# Refining an antibody against a START domain protein

The target is a coenzyme Q-binding COQ10 START domain-containing protein from Microbacterium.

Target sequence: MTRTLMARIHVAAPIDETYRQWAQVEAFPRFIDTVTAVRRIDDVRSRWTISVGGFVDDIYVDVVEQVAPDRLVWQSTDGVVHNGRVELAPEGAGTWVTLRMAWDIEGVADGSEMADAHLQRALEGFKSGLEADALATGGDAVEDRSLAS

Starting antibody Fv: VH: DVQLQESGPSLVKPSQTLSLTCSVTGDSITSSFWSWIRKFPGNRLEYMGFVMSSGETDYNPSLKSRISITRDTSKNQYYLDLNSVTTEDTATYYCANIDDDYWGQGTLVTVSA VL: DIVLTQSPATLSVTPGNSVSLSCRASQSVNNQFHWYQQKSHESPRLLIKYAKILASGIPSRFSGSGSGTDFTLSINSVETEDFGMYFCQQDLSDPSTFGGGTKLEIK

In silico complex, binder last:
């Protein structure tokens, strides 16, 4: 079954800082529940442990497009099909983040982890972490009015 | 047994708005993303845009000034509005759920004076 | 936009023979590449997803290969129900785009 998940969130951080955080794919487990571990192999390749609807596996993932500060694209290279894309757009002092992730896993039914709401929670976790870092490092906190969603 | 069916006028005059309805049965339009795709004379396919399960939309940039995709979740329907049409908008219009490979049967819309 | 170029435009074949259809992308689409069939008076139908994975209910005489920019759809021992149009699609880069199609017809 193929399922494509999409979500958007505004973060109160500049686009360059927001992109740098997304480029650290090894940090994905901190906010993406379906990605439980990432181990970097080289500049573009990593090994991910995934958990989707009770299905657990290890996959190789390559970053296949890096257009800083606009977007990052990754995909699995074997086994379970996974594709991901994050696109960034500036708005004022903040950044719009659009995340798309697709999974094609045989025998896994639709569930909460295969819903856009799950991806929205991942973005909320990313936002909280990034905005906490901005407060700690700069004192240039940007209050975000887009949290209601 | 998911089914999609397009409905709307088969003839639209230039400069008017082309408006189509996709009626969905067997699945909720809030559970996935839902697309409009058109096929021109000569078999060229164009991906027009979609509405996400959140209700947000994403449009082909070539159409962004003229296209609107909306939905009515109480009727389980989603809609295409294409403004300011010309004869170049004559095509067969499909509604589709790409992930599950569900397509409507298509509706030919002719734009002519 | 990523341009997909399908060749040949028309392919004539006697049932029982095997064929290959080509699609070339103007830039890499990695594995976010799919094949569709559309017969006369029907809607498109997914044949191959992610370059090489057979869609549900599709006969094993269909197969896909390739990655990046060059992709091939192969039909082993063409049957009479296989005649029609074949389209490739990429969905790596927005907007998603389709090839111009290959018409498979009886020789």
């Amino acid at each position: 079954m193929t399922r494509t998940l999409m979500a958007r969130i505004h973060v109160a951080a500049p686009i360059d800082e927001t992109y740098r955080q997304w480029a650290q794919v090894e940090a994905f487990p901190r906010f993406i529940d379906t990605v439980t571990a990432v181990r970097r192999i080289d500049d573009v390749r990593s090994r991910w442990t995934i958990s989707v609807g009770g299905f657990v596996d290890d996959i190789y993932v390559d970053v296949v497009e890096q257009v800083a500060p606009d977007r990052l694209v990754w995909q699995s290279t074997d086994g379970v099909v996974h594709n991901g894309r994050v696109e960034l757009a500036p708005e004022g002092a903040g950044t719009w983040v659009t995340l798309r992730m697709a999974w094609d896993i045989e025998g896994v039914a639709d569930g909460s982890e295969m819903a856009d709401a799950h991806l929205q929670r991942a973005l909320e976790g990313f936002k909280s972490g990034l905005e906490a870092d901005a407060l700690a490092t700069g004192g240039d906190a940007v209050e975000d009015r887009s949290l209601a969603s | 047994d998911v089914q999609l069916q397009e409905s709307g006028p088969s003839l639209v005059k230039p400069s008017q708005t082309l408006s189509l309805t996709c009626s969905v049965t067997g699945d909720s339009i809030t559970s996935s993303f839902w697309s409009w795709i058109r096929k021109f004379p000569g078999n060229r396919l164009e991906y027009m845009g979609f509405v996400m399960s959140s209700g947000e939309t994403d449009y082909n940039p070539s159409l962004k000034s003229r296209i609107s995709i909306t939905r009515d979740t109480s009727k389980n329907q989603y809609y295409l509005d294409l403004n300011s049409v010309t004869t170049e908008d004559t095509a067969t219009y499909y509604c589709a759920n790409i992930d599950d490979d569900y397509w409507g049967q298509g509706t030919l819309v002719t734009v002519s004076a | 936009d990523i341009v997909l170029t399908q060749s040949p435009a028309t392919l004539s074949v006697t049932p029982g023979n095997s064929v290959s259809l080509s699609c070339r992308a103007s830039q890499s689409v990695n594995n976010q590449f799919h094949w569709y069939q559309q017969k006369s008076h029907e809607s498109p139908r997914l044949l191959i997803k992610y370059a090489k994975i057979l869609a549900s209910g599709i006969p094993s005489r269909f197969s896909g290969s390739g990655s990046g920019t060059d992709f091939t759809l192969s039909i082993n021992s063409v049957e009479t129900e296989d005649f029609g149009m074949y389209f490739c699609q990429q969905d790596l880069s927005d907007p998603s785009t389709f090839g111009g199609g290959t018409k498979l017809e009886i020789k």

Antibody residues are labelled VH or VL and numbered sequentially along each chain; unlabelled residues belong to the target. All structures and binding changes here are computed, not measured.

The antibody lies across the target's β-strands. VH F33, VH F50 and VH M52 gather around M6, while VH D99 rests against T2, R3 and T4. Acidic side chains meet the target's arginines: VH E56 pairs with R8, VH D58 with R100, VH D100 with R3, and VL D94 with R85 and R100. VL K49 pairs with D104, beside VL Y50.

Each candidate carries one replacement and is compared with the template, the best design so far.

## 1. VL N31->L

VL N31, in CDR-L1, grazes Q75, S76, V81 and N83. Leucine is expected to hurt binding badly. The candidate has no reliable modelled placement, so there are no new contacts to inspect. A hydrophobic side chain may be a poor match for these mostly polar neighbours.

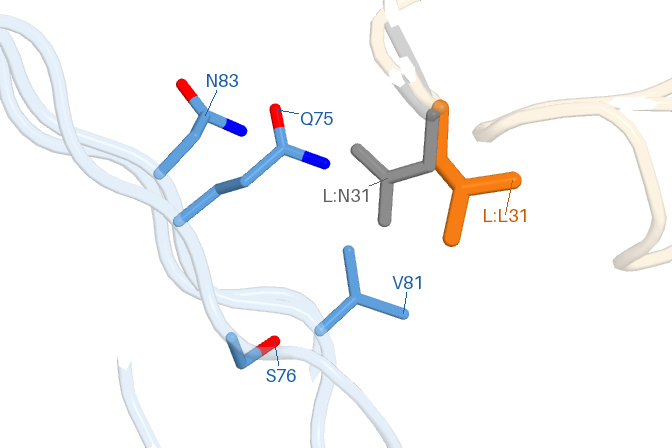
VL N31->L near Q75, S76, V81 and N83, with the old side chain gray, the new one orange and target residues blue. In every panel, a dashed line is a polar contact in that particular model; the text follows the consensus of the predictions, so the two can differ.

## 2. VH S53->K

VH S53, in CDR-H2, hydrogen bonds to D116 on a target helix. The prediction is that lysine hurts greatly, leaving no dependable pose. Although lysine could in principle pair with aspartate, it is probably too long for a spot that serine already reaches.

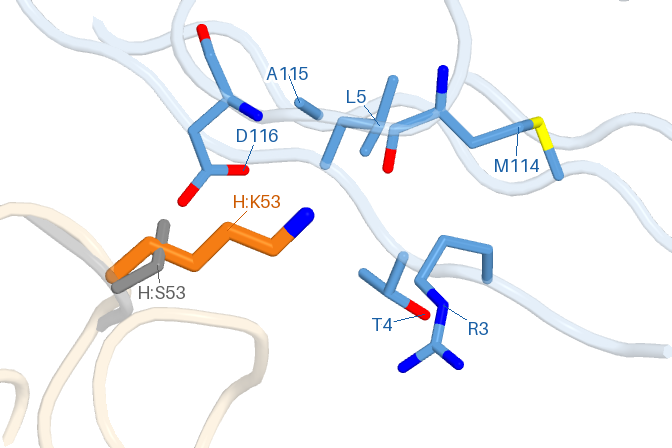
VH S53->K laid onto the template's pose, near R3, T4 and D116.

## 3. VH T57->D

VH T57, also in CDR-H2, has no lasting contact with the target. Aspartate is expected to hurt severely, and the complex becomes uncertain. Direct contacts do not explain this, though a third acid between VH E56 and VH D58 might disturb the loop.

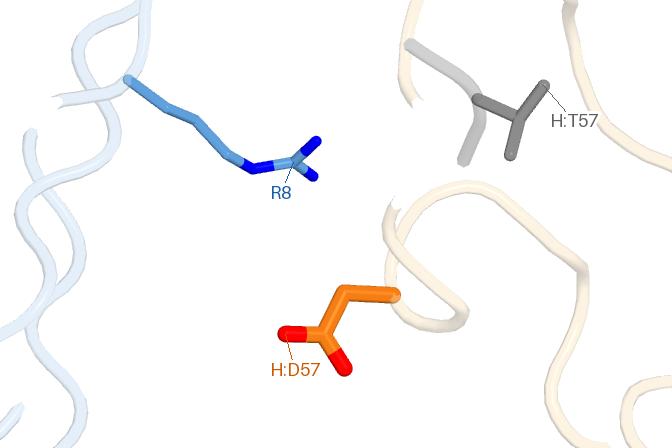
VH T57->D laid onto the template's pose, with R8 shown.

## 4. VL S93->R

VL S93, in CDR-L3, only brushes R85. Arginine is expected to help, and this candidate becomes the template.

The new side chain forms a salt bridge with E65. That pairing apparently outweighs the nearby positive charge of R71 and two losses elsewhere: the VH D58 salt bridge to R100 and the packing of VL N30 against V64.

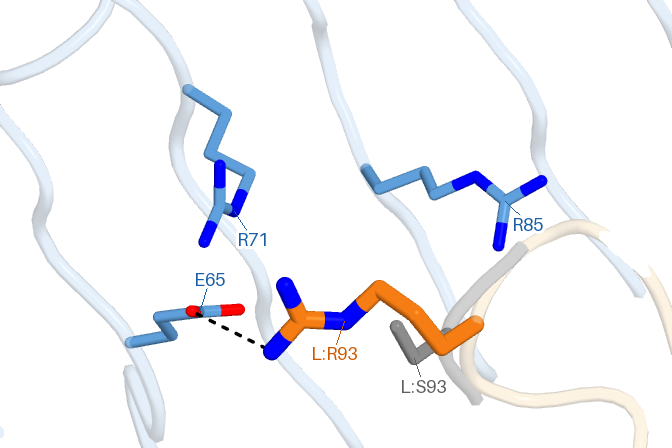
VL S93->R with E65, R71 and R85.

## 5. VL I53->V

VL I53, in CDR-L2, lightly touches V81 and D104. Valine is predicted to make little difference, so the template keeps isoleucine. The same slight contacts persist, suggesting that the extra carbon contributes little here.

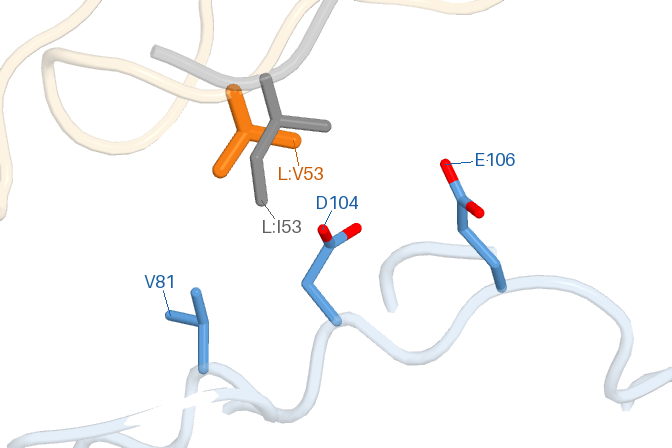
VL I53->V near V81, D104 and E106.

## 6. VL R93->I

VL R93 pairs with E65 while lying close to R71. Isoleucine is expected to hurt considerably, and no convincing arrangement emerges. Losing the salt bridge is a likely contributor. Since serine supported a pose without that bridge, a branched hydrophobic group may also be unwelcome among these charges.

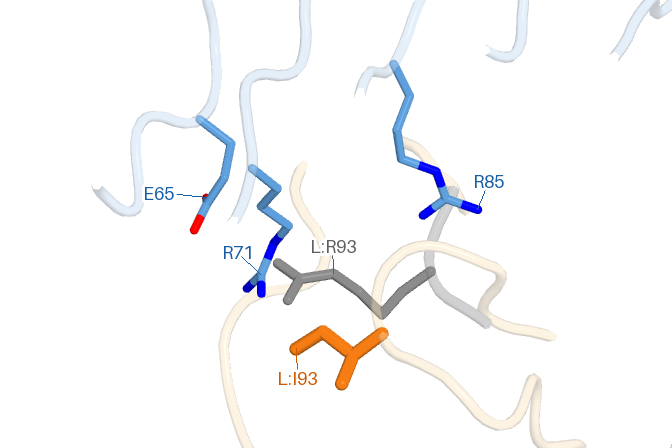
VL R93->I with E65, R71 and R85.

## 7. VH D99->E

VH D99, in CDR-H3, nestles against T2, R3 and T4, hydrogen bonding to both the backbone and side chain of T4. Glutamate is expected to hurt sharply, with no trustworthy pose. The charge is unchanged, so the likely problem is reach: one extra methylene could misalign those hydrogen bonds.

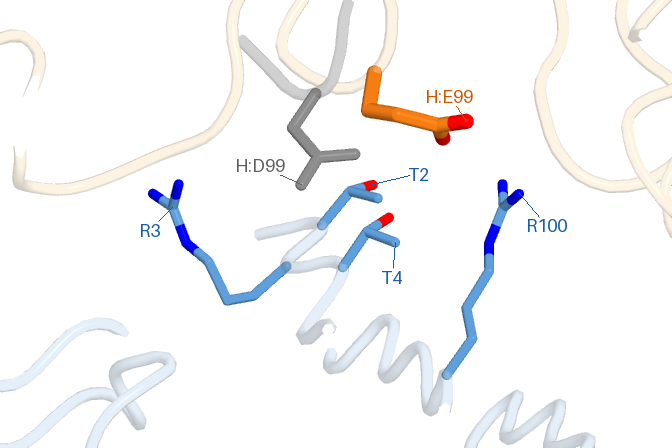
VH D99->E laid onto the template's pose, near T2, R3, T4 and R100.

## 8. VL Y50->H

The ring of VL Y50, in CDR-L2, lies against T2, V81 and D104. Predicted binding is badly hurt by histidine, and the antibody cannot be placed reliably. The smaller, more polar ring probably fails to cover the same surface.

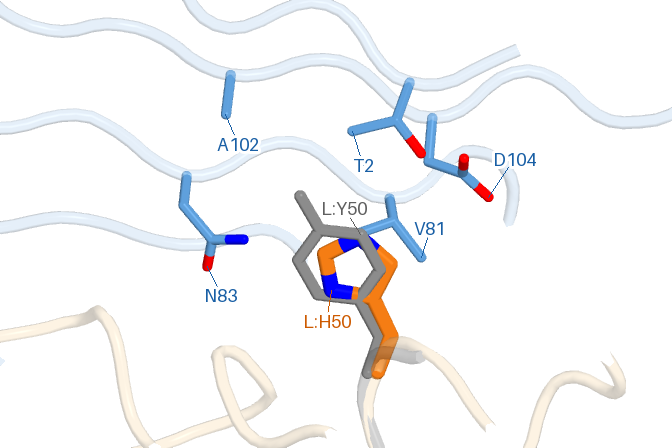
VL Y50->H laid onto the template's pose, near T2, V81 and D104.

## 9. VH D99->F

This candidate puts an aromatic ring where aspartate contacts T2 through T4 and hydrogen bonds to T4. The replacement is expected to hurt a great deal.

Phenylalanine merely skims T4 and R100. VH S53 loses a hydrogen bond to D116, and VL K49 and VL Y50 stop packing against D104. In return, VH M52 meets R8, VL N30 meets V64, and VL Q32 hydrogen bonds to N83. These gains apparently cannot replace the polar anchor at T4 and the other lost contacts.

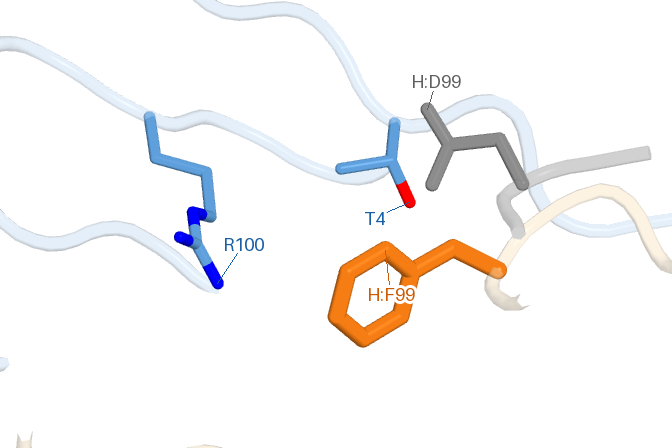
VH D99->F near T4 and R100, with the template laid onto the new pose.

## 10. VH E56->G

VH E56, in CDR-H2, forms a salt bridge with R8. Removing its side chain is expected to hurt heavily. Glycine makes no stable contact, the antibody shifts, and VH D99 loses its packing against T4. The bridge may help hold the antibody in register, although glycine's flexibility could also matter.

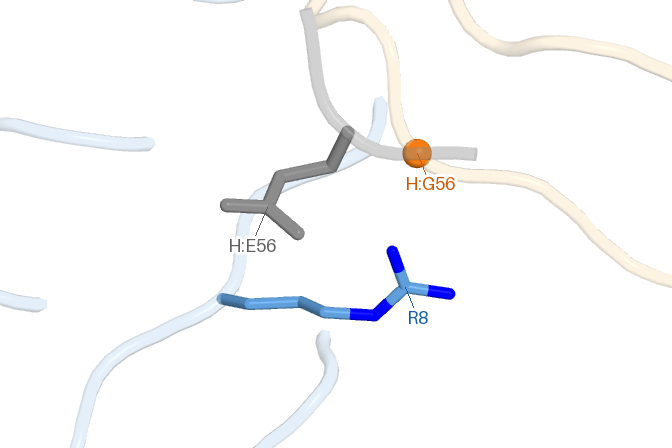
VH E56->G with R8.

## 11. VL Y50->R

Arginine replaces the tyrosine that covers T2, V81 and D104. This is predicted to hurt severely, and the binding arrangement is left unresolved. A possible charge pair with D104 seems insufficient. Together with the histidine result, this suggests that the site prefers tyrosine's broad ring.

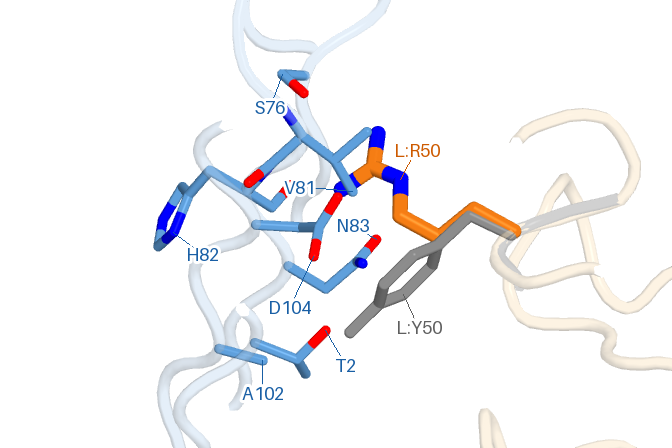
VL Y50->R laid onto the template's pose, near T2, V81, N83 and D104.

## 12. VL N30->H

In the template, VL N30 of CDR-L1 makes only glancing contact with V64 and Q75. Histidine is expected to help, and it joins VL R93 in the new template.

Its ring sits against V64 and E65 and hydrogen bonds to E65. VL R93 now also packs against R71, although it comes near the like charge of R85. The benefit plausibly comes from a side chain that supplies both surface contact and a polar partner for E65.

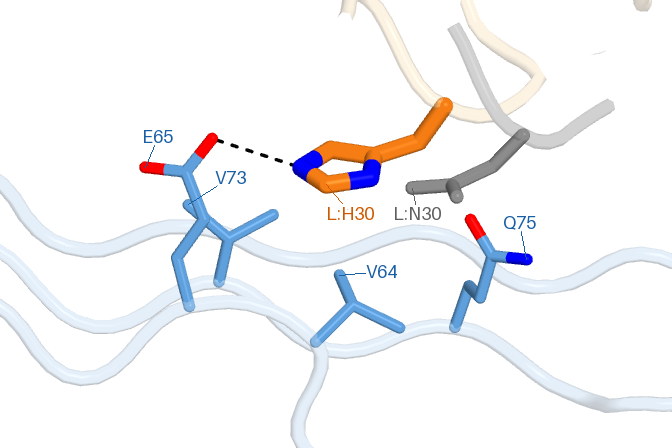
VL N30->H with V64, E65, V73 and Q75.

## 13. VH S32->N

VH S32, in CDR-H1, makes no consistent target contact. Asparagine is expected neither to help nor to hurt appreciably, and the template stays unchanged. It just reaches R3 and T4, while VL R93 is no longer close to R85. Neither difference seems large enough to matter.

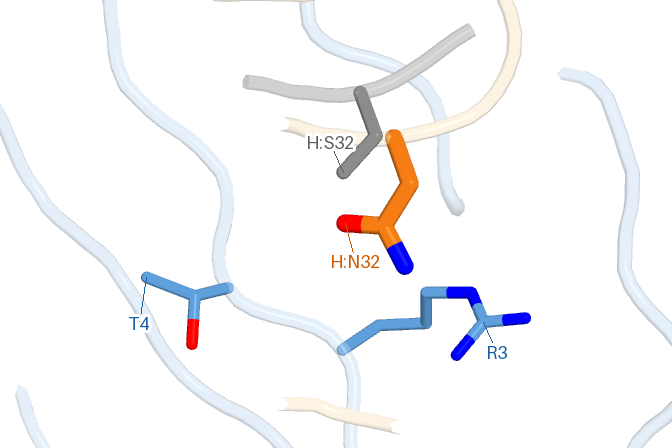
VH S32->N near R3 and T4.

## 14. VH D99->R

This replacement reverses the charge of the aspartate that lies along T2, R3 and T4. Arginine is expected to hurt greatly.

It keeps packing and a backbone hydrogen bond at T4 and gains a salt bridge with D116, while VL Y50 picks up contact with N83. However, it loses the bond to the T4 side chain and puts positive charge beside R3. VH S53 also loses a backbone hydrogen bond to D116. All three replacements at VH D99 fit a need for a short, acidic hydrogen bond acceptor.

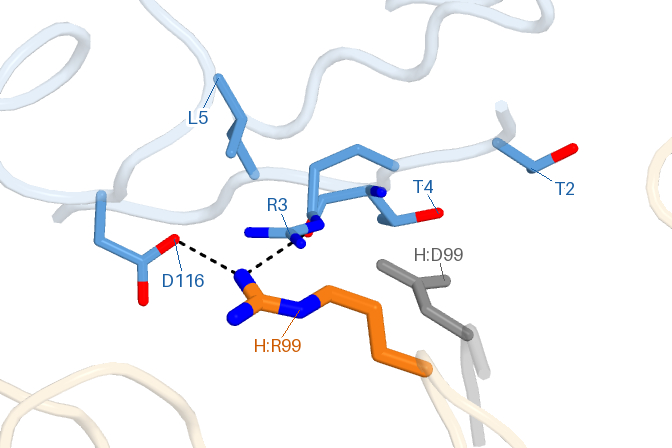
VH D99->R with T2, R3, T4 and D116.

## The final design

The best design is candidate 12, carrying VL N30->H/S93->R: VH: DVQLQESGPSLVKPSQTLSLTCSVTGDSITSSFWSWIRKFPGNRLEYMGFVMSSGETDYNPSLKSRISITRDTSKNQYYLDLNSVTTEDTATYYCANIDDDYWGQGTLVTVSA VL: DIVLTQSPATLSVTPGNSVSLSCRASQSVHNQFHWYQQKSHESPRLLIKYAKILASGIPSRFSGSGSGTDFTLSINSVETEDFGMYFCQQDLRDPSTFGGGTKLEIK

Its predicted binding is far better than that of the starting antibody, and its interface is modelled with confidence. Both new residues engage E65, and VL R93 also pairs with E87.

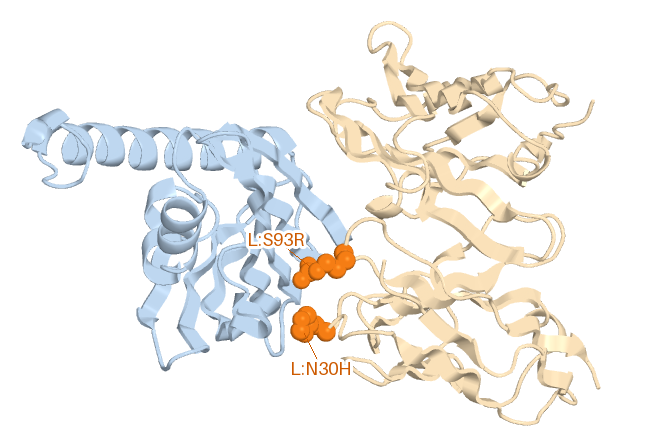
The final complex, with the target pale blue, the antibody pale orange and VL H30 and VL R93 as orange spheres.

## What this target wants

The predictions favor a hydrophobic cluster of VH F33, VH F50 and VH M52 around M6, supported by well-placed polar groups. These include a short aspartate at VH 99 for T4, a small serine at VH 53 for D116, and acids at VH 56, VH 100 and VL 94 for the target's arginines.

On the light chain, they favor tyrosine at VL 50 over T2 and V81, lysine at VL 49 for D104, and histidine at VL 30 with arginine at VL 93 around E65.

They disfavor hydrophobic replacements at VL 31 and VL 93, lysine at VH 53, glycine at VH 56, aspartate at VH 57, and larger residues at VH 99. A nearby opposite charge is not enough to justify a replacement: the side chain also needs the length and shape to preserve the contacts around it.